The target was a DUF559 domain-containing protein from Bacteroidota. Its binding site combined exposed strands, rich in hydrophobic and aromatic side chains, with helices and loops carrying many positive charges.

Target sequence, possibly one domain of the protein: MSDDHTPISRARKLRQRMTEEERILWQQLRNRKFLGLKFLRQHPIIYDRINYKPKYFIPDFYCDEKKLIIELDGKIHDFQKQRDQDREDILHDLGLHMLRIKNEEVNSDIIGVLHKIKQFIQLLDSP

Starting design, a 78-residue minibinder: MRPEKIPYTPPEEAKNIEELMESARRFVREVAAENGSEVYEEVDGDALLLEYRAGGKSYFIMPQKDEDGELEAVVFSR

In silico complex, binder last:
């Protein structure tokens, strides 16, 4: 039986295994608890299809209303092979904004993390 | 209003994931029929990814019931 990796199957696997930092932040974001916004955990973002295979990445958290990606400790699955310039171009083309948060910040100052996210969103809303 | 200029929006009356998937499939096939273009669909168990083209862009729709129990169909385009 072949083991094909798809965006959906990989995201499902990632959602089954949550780091402590992911759990801490998710408990603050889930159920629209933060600013009334809907956040998705480990939701694939498909940006192309080449030779019938989707090209995608899976951020730790995604808010479609703000086009906001939150990435803990700087890793995005399936972006790791790309140089920073290619990643910035893909995010720009998709209209996405990325906020990186270190795991240490989540562990030591979750309230400060939430303030950082709020400030970032306020900058996105500014004319 | 032409579908190729508006991304898919989940209908408010969809009550479950099956109705949402059916709505998304119907939308994508209607756009493709109107434009004479191809539709790509991938099924992985009980999950769905749809792709359609409109106005020179590719759109990717992923209907789901999220971890909060809300129905979503996030759309990306490039």
């Amino acid at each position: 039986m072949s083991d094909d990796h798809t965006p959906i199957s990989r995201a499902r696997k990632l959602r089954q295994r949550m780091t402590e930092e992911e759990r801490i932040l998710w408990q603050q974001l889930r159920n629209r608890k933060f600013l009334g916004l809907k956040f998705l955990r480990q939701h694939p973002i498909i940006y192309d299809r080449i030779n019938y295979k989707p090209k995608y990445f899976i951020p730790d958290f995604y808010c479609d209303e703000k086009k906001l990606i939150i990435e803990l400790d700087g890793k995005i699955h399936d972006f790791q092979k790309q140089r920073d310039q290619d990643r910035e171009d893909i995010l720009h083309d998709l209209g996405l904004h990325m906020l990186r948060i270190k795991n240490e910040e989540v562990n030591s100052d979750i309230i400060g993390v939430l303030h950082k996210i709020k400030q970032f969103i306020q900058l996105l809303d500014s004319p | 209003m032409r579908p190729e200029k508006i991304p898919y929006t989940p209908p408010e009356e969809a009550k479950n994931i099956e109705e949402l998937m059916e709505s998304a499939r119907r939308f994508v096939r209607e756009v493709a029929a109107e434009n004479g273009s191809e539709v790509y669909e991938e099924v992985d168990g009980d999950a769905l990814l749809l792709e359609y083209r409109a106005g020179g862009k590719s759109y990717f729709i992923m209907p789901q019931k999220d971890e909060d129990g809300e129905l979503e169909a996030v759309v990306f385009s490039r």

The binder laid four strands across the target's H43 to R49 stretch and reached an acidic loop toward target R30, R32, K38 and R41. All structures and binding outcomes here were computed from models of the complex, not measured. Each mutant was built on the best design so far, called the working design, and compared with it.

## Mutant 1: A47S and E70L

Binder A47, on strand 2, rested against target I8, while E70, on strand 4, formed salt bridges with target R32 and K38. The mutant scored far below the starting design and could not be placed reliably on the target. Leucine cannot replace those charge pairs, though a polar serine beside I8 may also have hurt.

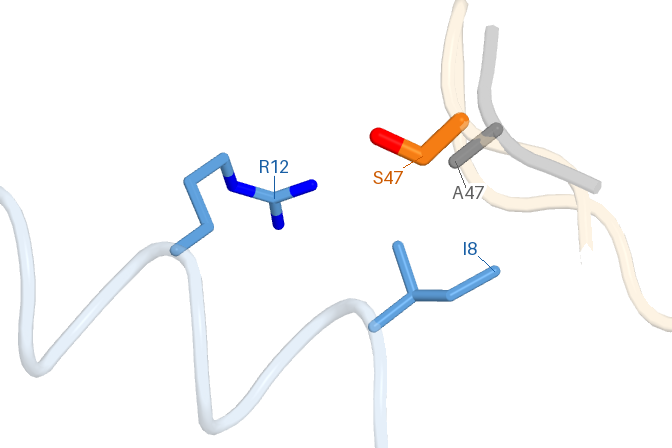
A47S near target I8 and R12, with the old side chain in gray, the new one in orange and target residues in blue. These views use one predicted model apiece and draw its polar contacts as dashes; the description keeps to bonds found in a majority of the models.

## Mutant 2: E42W and D68E

On strand 1, E42 paired with target R49; in the acidic loop, D68 engaged target R30, N31 and K38. Predicted binding was weaker. Tryptophan found target Y52 and P54, and glutamate kept R30 and N31, but their salt bridges to R49 and K38 disappeared. The new packing perhaps failed to repay that loss.

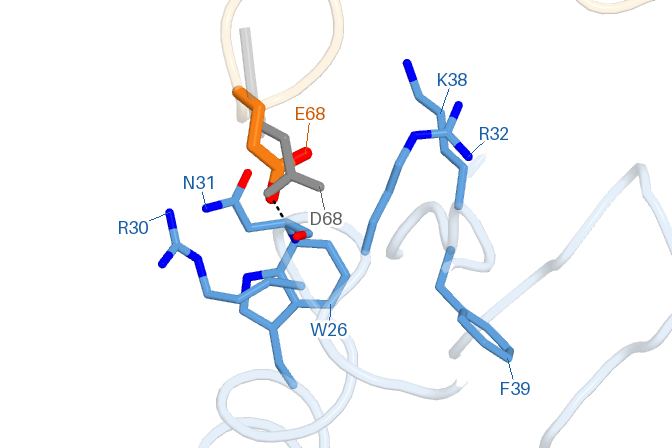
D68E beside target R30, N31, R32 and K38.

## Mutant 3: F60A and E70W

F60, on strand 3, covered target I46, Y47 and D48, and E70 bridged target R32 and K38. The pair was computed to be highly unfavorable, leaving no dependable binding arrangement. Losing either the central aromatic ring or the negative charge could have been responsible.

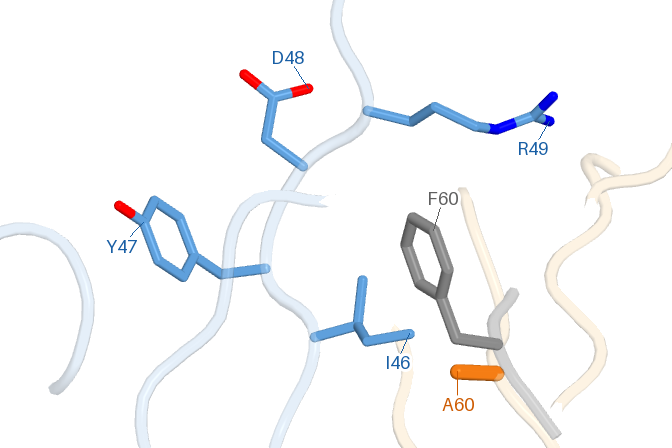
F60A facing target I46, Y47, D48 and R49.

## Mutant 4: D66P and E70N

Flanking the acidic loop, binder D66 contacted target K38 and L40, and E70 paired with target R32 and K38. Predicted binding was much weaker, and the complex became uncertain. Two charges facing a basic patch were gone, and proline may also have distorted strand 3.

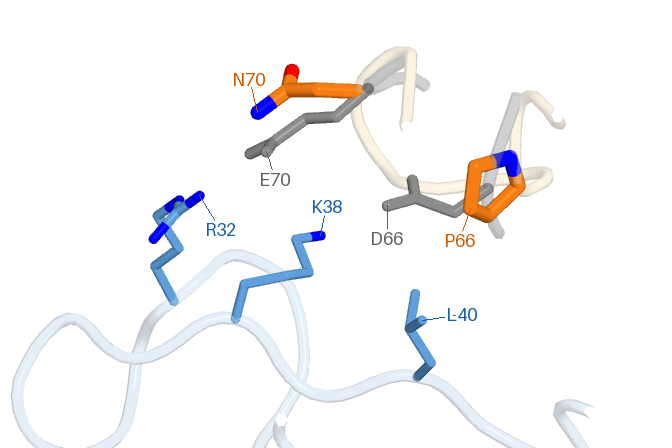
D66P and E70N overlaid on the earlier pose, near target R32, K38 and L40.

## Mutant 5: S58R and S77K

S58, on strand 3, had no consistent target partner, and S77, on strand 4, only grazed target D93 and L94. This mutant scored above the start and became the working design. R58 formed a salt bridge with target D48, while K77 merely brushed L94. The added charge pair is the likelier explanation, although neither substitution was tested alone.

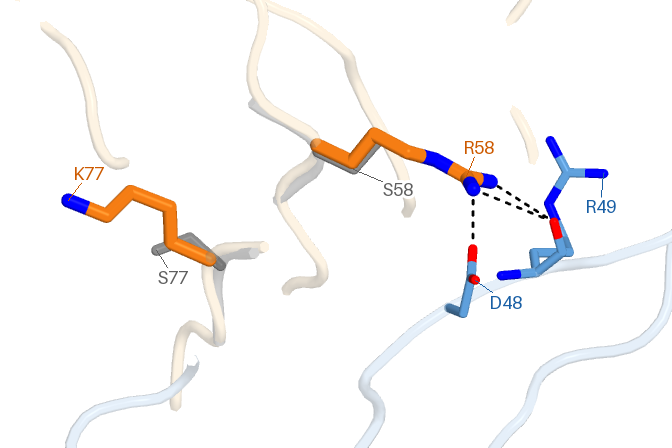
S58R and S77K, shown with target D48 and R49.

## Mutant 6: E67Y and D68Y

In the binder's loop, E67 paired with target R41 and leaned on R15 and W26, while D68 held target N31 and K38. The double substitution scored far below the working design, with no trustworthy placement. Bulky, neutral rings probably suited this positive surface poorly.

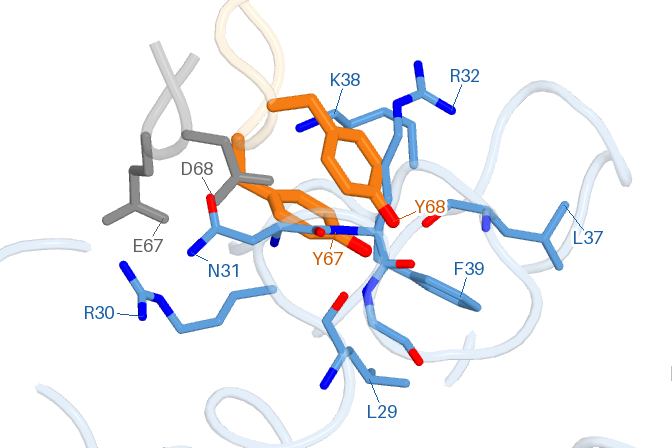
E67Y and D68Y overlaid on the earlier pose, near target R30, N31, R32 and K38.

## Mutant 7: E42L and E51D

Binder E42 now hydrogen-bonded to target T6 and touched I8; E51, on strand 2, lay along target R49 in a salt bridge. Together the substitutions were computed to be very unfavorable, and no clear binding mode emerged. Leucine's inability to make that hydrogen bond, or aspartate's shorter reach, may explain it.

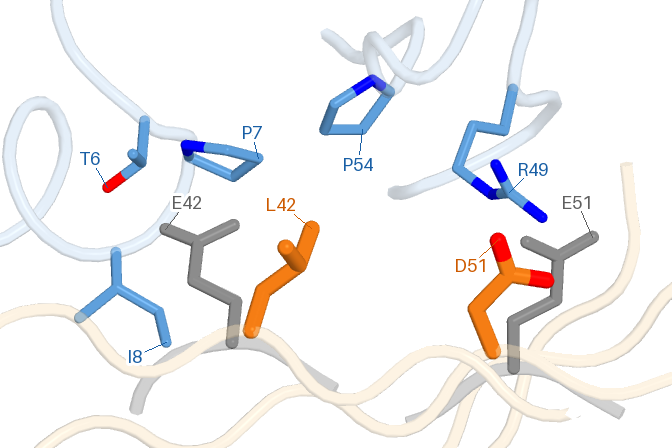
E42L and E51D overlaid on the earlier pose, near target T6, I8 and R49.

## Mutant 8: D44Q and E67D

D44, on strand 1, touched target I8 and held R12 through a salt bridge and a backbone hydrogen bond. E67 contacted target R15, W26 and R41. Predicted binding weakened. Q44 hardly reached the target, whereas D67 paired with both R15 and R41, suggesting that losing R12 was part of the cost.

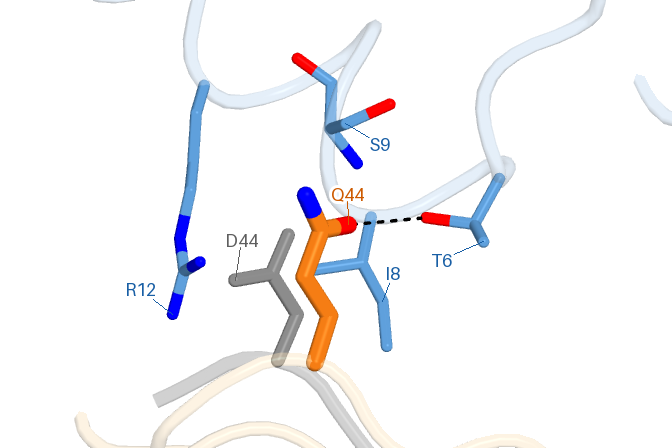
D44Q beside target T6, I8, S9 and R12.

## Mutant 9: E42L and F76L

Binder E42 met target T6 and I8, and F76, on strand 4, nestled among target H43, I45 and Y62. The mutant scored far lower, and its position on the target was unresolved. Leucine may have filled the aromatic site poorly, but E42L could also have contributed.

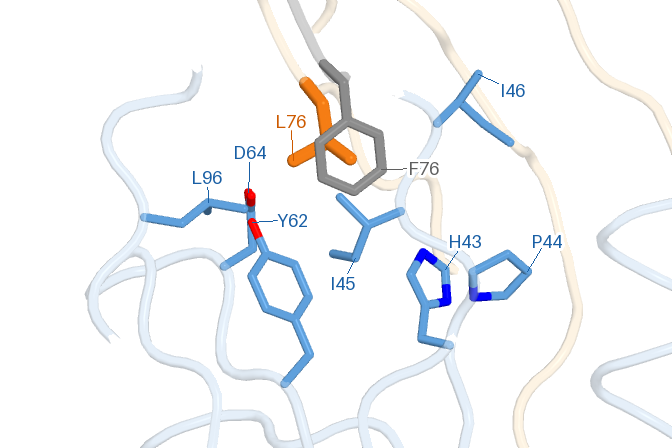
F76L among target H43, I45, Y62 and L96.

## Mutant 10: D66I and E67D

Binder D66 engaged target K38 and L40, next to E67 on target R15, W26 and R41. Predicted binding was far weaker. I66 lost the K38 salt bridge and made only glancing contact, while D67 kept R41 and W26 but left R15. Removing one acid and shortening the other probably loosened the loop's fit.

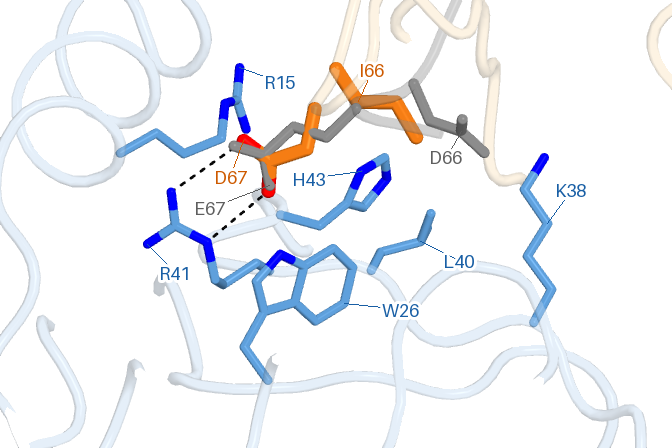
D66I and E67D near target R15, W26, K38, L40 and R41.

## Mutant 11: D44N and L49F

Binder D44 held target R12 and I8, while L49, on strand 2, sat against target I46 and P54. This combination was computed to be strongly unfavorable and gave no reliable complex. Asparagine lacked the charge for R12, and phenylalanine may have crowded the interface.

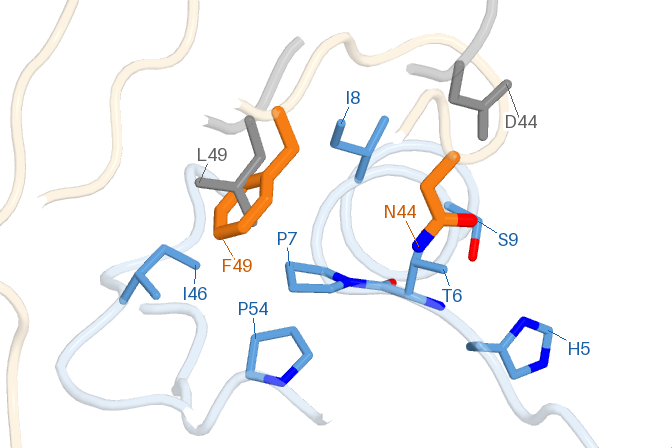
D44N and L49F overlaid on the earlier pose, near target I8, S9, I46 and P54.

## Mutant 12: V74S

V74, on strand 4, rested on target H43. With serine there, the design scored below the working design. S74 gained a hydrogen bond to H43, but that apparently did not make up for valine's nonpolar packing or its preference for strands.

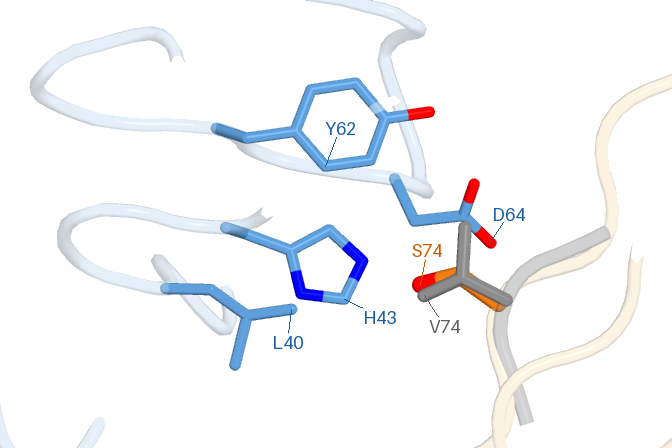
V74S near target L40, H43, Y62 and D64.

## Mutant 13: P63V

P63 lay within strand 3 and made no lasting contact with the target. Predicted binding was stronger, and the substitution was carried forward. V63 had no steady partner either, so direct contacts do not explain the gain. Valine restores a backbone NH and favors strands, which may have steadied the neighboring interface residues, binder M62 and Q64.

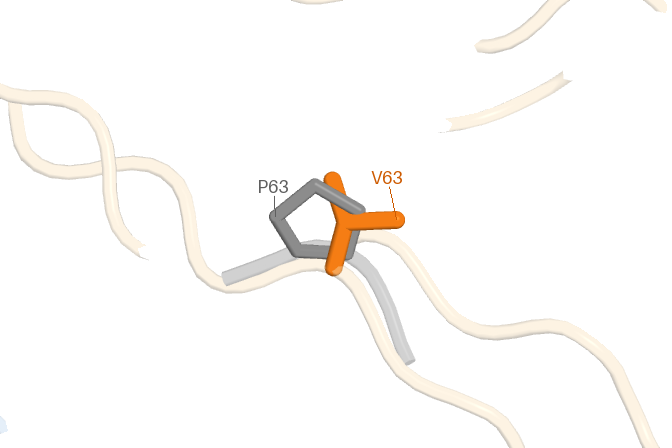
P63V, with no target residue close enough to draw.

## Mutant 14: V74S

In the updated working design, V74 touched target D64 as well as H43. Serine was computed to be highly unfavorable here. It again hydrogen-bonded to H43 and also stayed against D64. The same direction in two backgrounds suggests that this position preferred a nonpolar side chain.

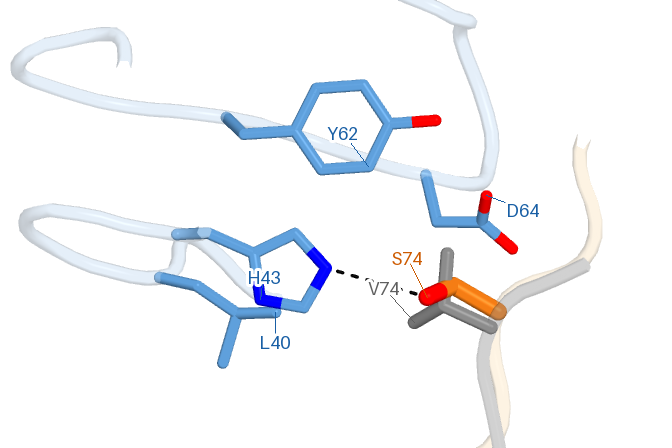
V74S facing target H43 and D64, with L40 and Y62 nearby.

## Mutant 15: D44L and E51D

Binder D44 and E51 formed salt bridges with target R12 and R49, respectively, and also lay against them. The mutant scored far below the working design. L44 kept its backbone hydrogen bond and packing but lost the charge pair; D51 kept its charge pair but lost the packing. These arginines may have needed both.

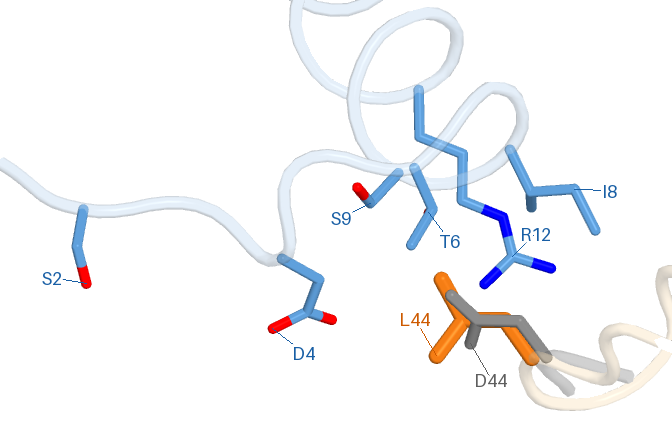
D44L beside target I8, S9 and R12.

## Mutant 16: E67L

The loop's E67 lay against target R15 and R41, forming a salt bridge with the latter. Predicted binding became much weaker. Leucine still touched both arginines and added target W26, so this single substitution points to the negative charge as the feature that mattered.

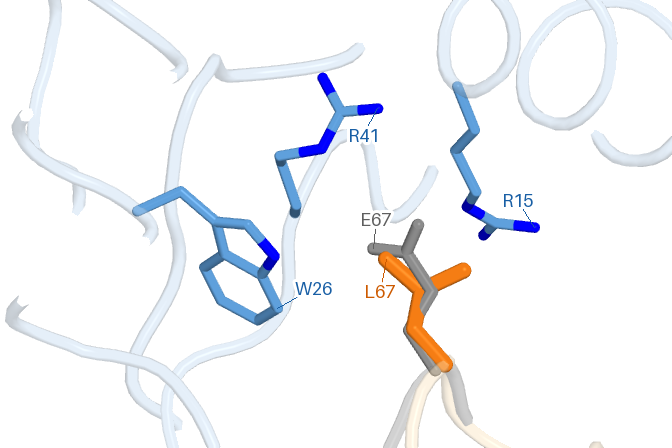
E67L among target R15, W26 and R41.

## Mutant 17: L49V and Q64V

Binder L49 touched target I46, and Q64, on strand 3, hydrogen-bonded to target H43. The pair was computed to be favorable, and both joined the working design. V49 contacted target I8 as well as I46, while V64 settled against H43. Compact, strand-favoring side chains plausibly suited this closely packed center, though their separate contributions are unknown.

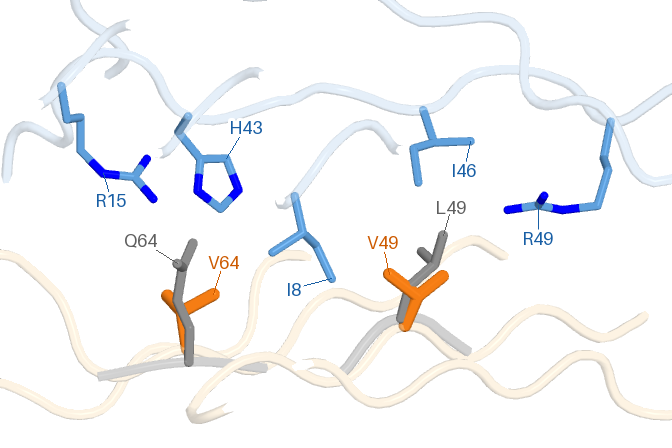
L49V and Q64V near target I8, H43 and I46.

## Mutant 18: A47L and E51Q

On strand 2, A47 touched target I8 and E51 paired with target R49. This mutant scored far lower. L47 reached target P44 in addition to I8, but Q51 nearly lost contact with R49. The missing salt bridge is a likely cause, possibly compounded by leucine's bulk.

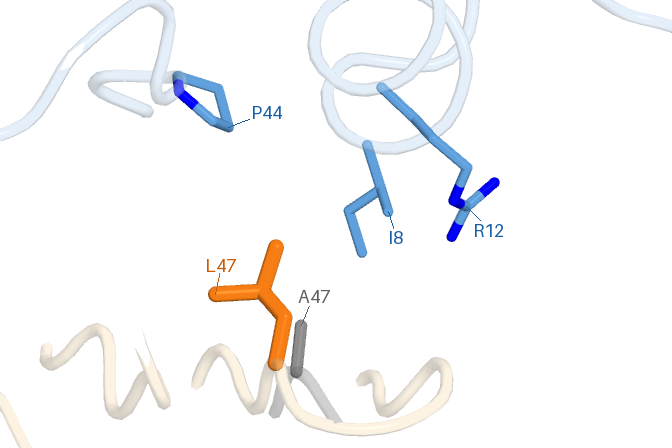
A47L near target I8, R12 and P44.

## Mutant 19: Y40Q and D66Q

Y40, on strand 1, leaned on target R49, and D66 engaged target K38 and L40. Predicted binding was far weaker, with no convincing placement of the binder. The glutamines removed an aromatic surface and a charge, and either loss may have mattered.

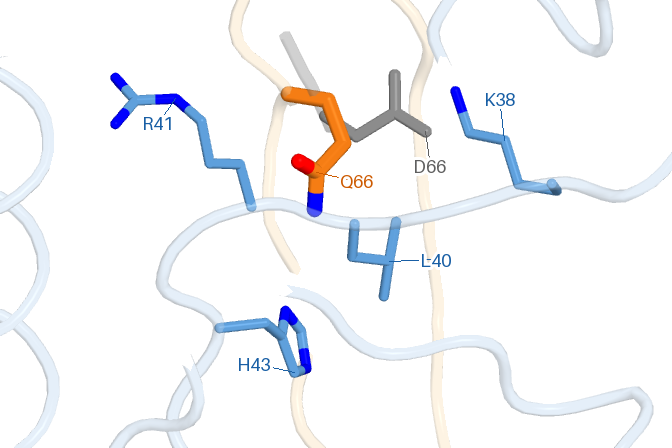
D66Q near target K38, L40, R41 and H43.

## The final design

The best design was mutant 17, carrying L49V, S58R, P63V, Q64V and S77K. It scored far above the start, and its interface was modeled with confidence.

Final sequence: MRPEKIPYTPPEEAKNIEELMESARRFVREVAAENGSEVYEEVDGDALVLEYRAGGKRYFIMVVKDEDGELEAVVFKR

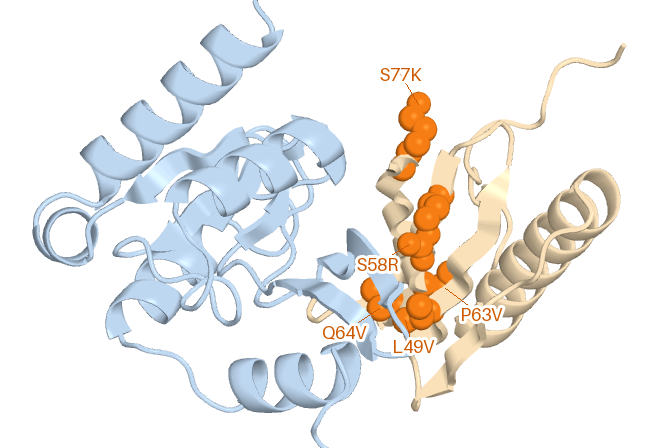
The final complex, with the target in pale blue, the binder in pale orange and side chains that differ from the start as orange spheres.

## What this target wants

The predictions favored a nonpolar center bordered by complementary charges. In the center, binder F60 covered target I46 to D48, F76 met target I45 and Y62, and M62, V64 and V74 surrounded target H43. Small side chains at binder positions 47 and 49 fitted against target I8, and valine was preferred to proline at binder position 63.

Around that center, the favored design placed acids opposite basic residues: D44 with target R12, E51 with target R49, and D66, E67, D68 and E70 with the target's R30, R32, K38 and R41 patch. Binder R58 and R78 answered the acidic target residues D48 and D93.

The clearest things to avoid, each isolated by a single substitution, were trading the charge of binder E67 for hydrophobic contact and trading the packing of V74 for a serine hydrogen bond. Neutralizing or resizing the other interface acids, or shrinking the aromatics, also accompanied weaker predicted binding, although that evidence came only from paired substitutions.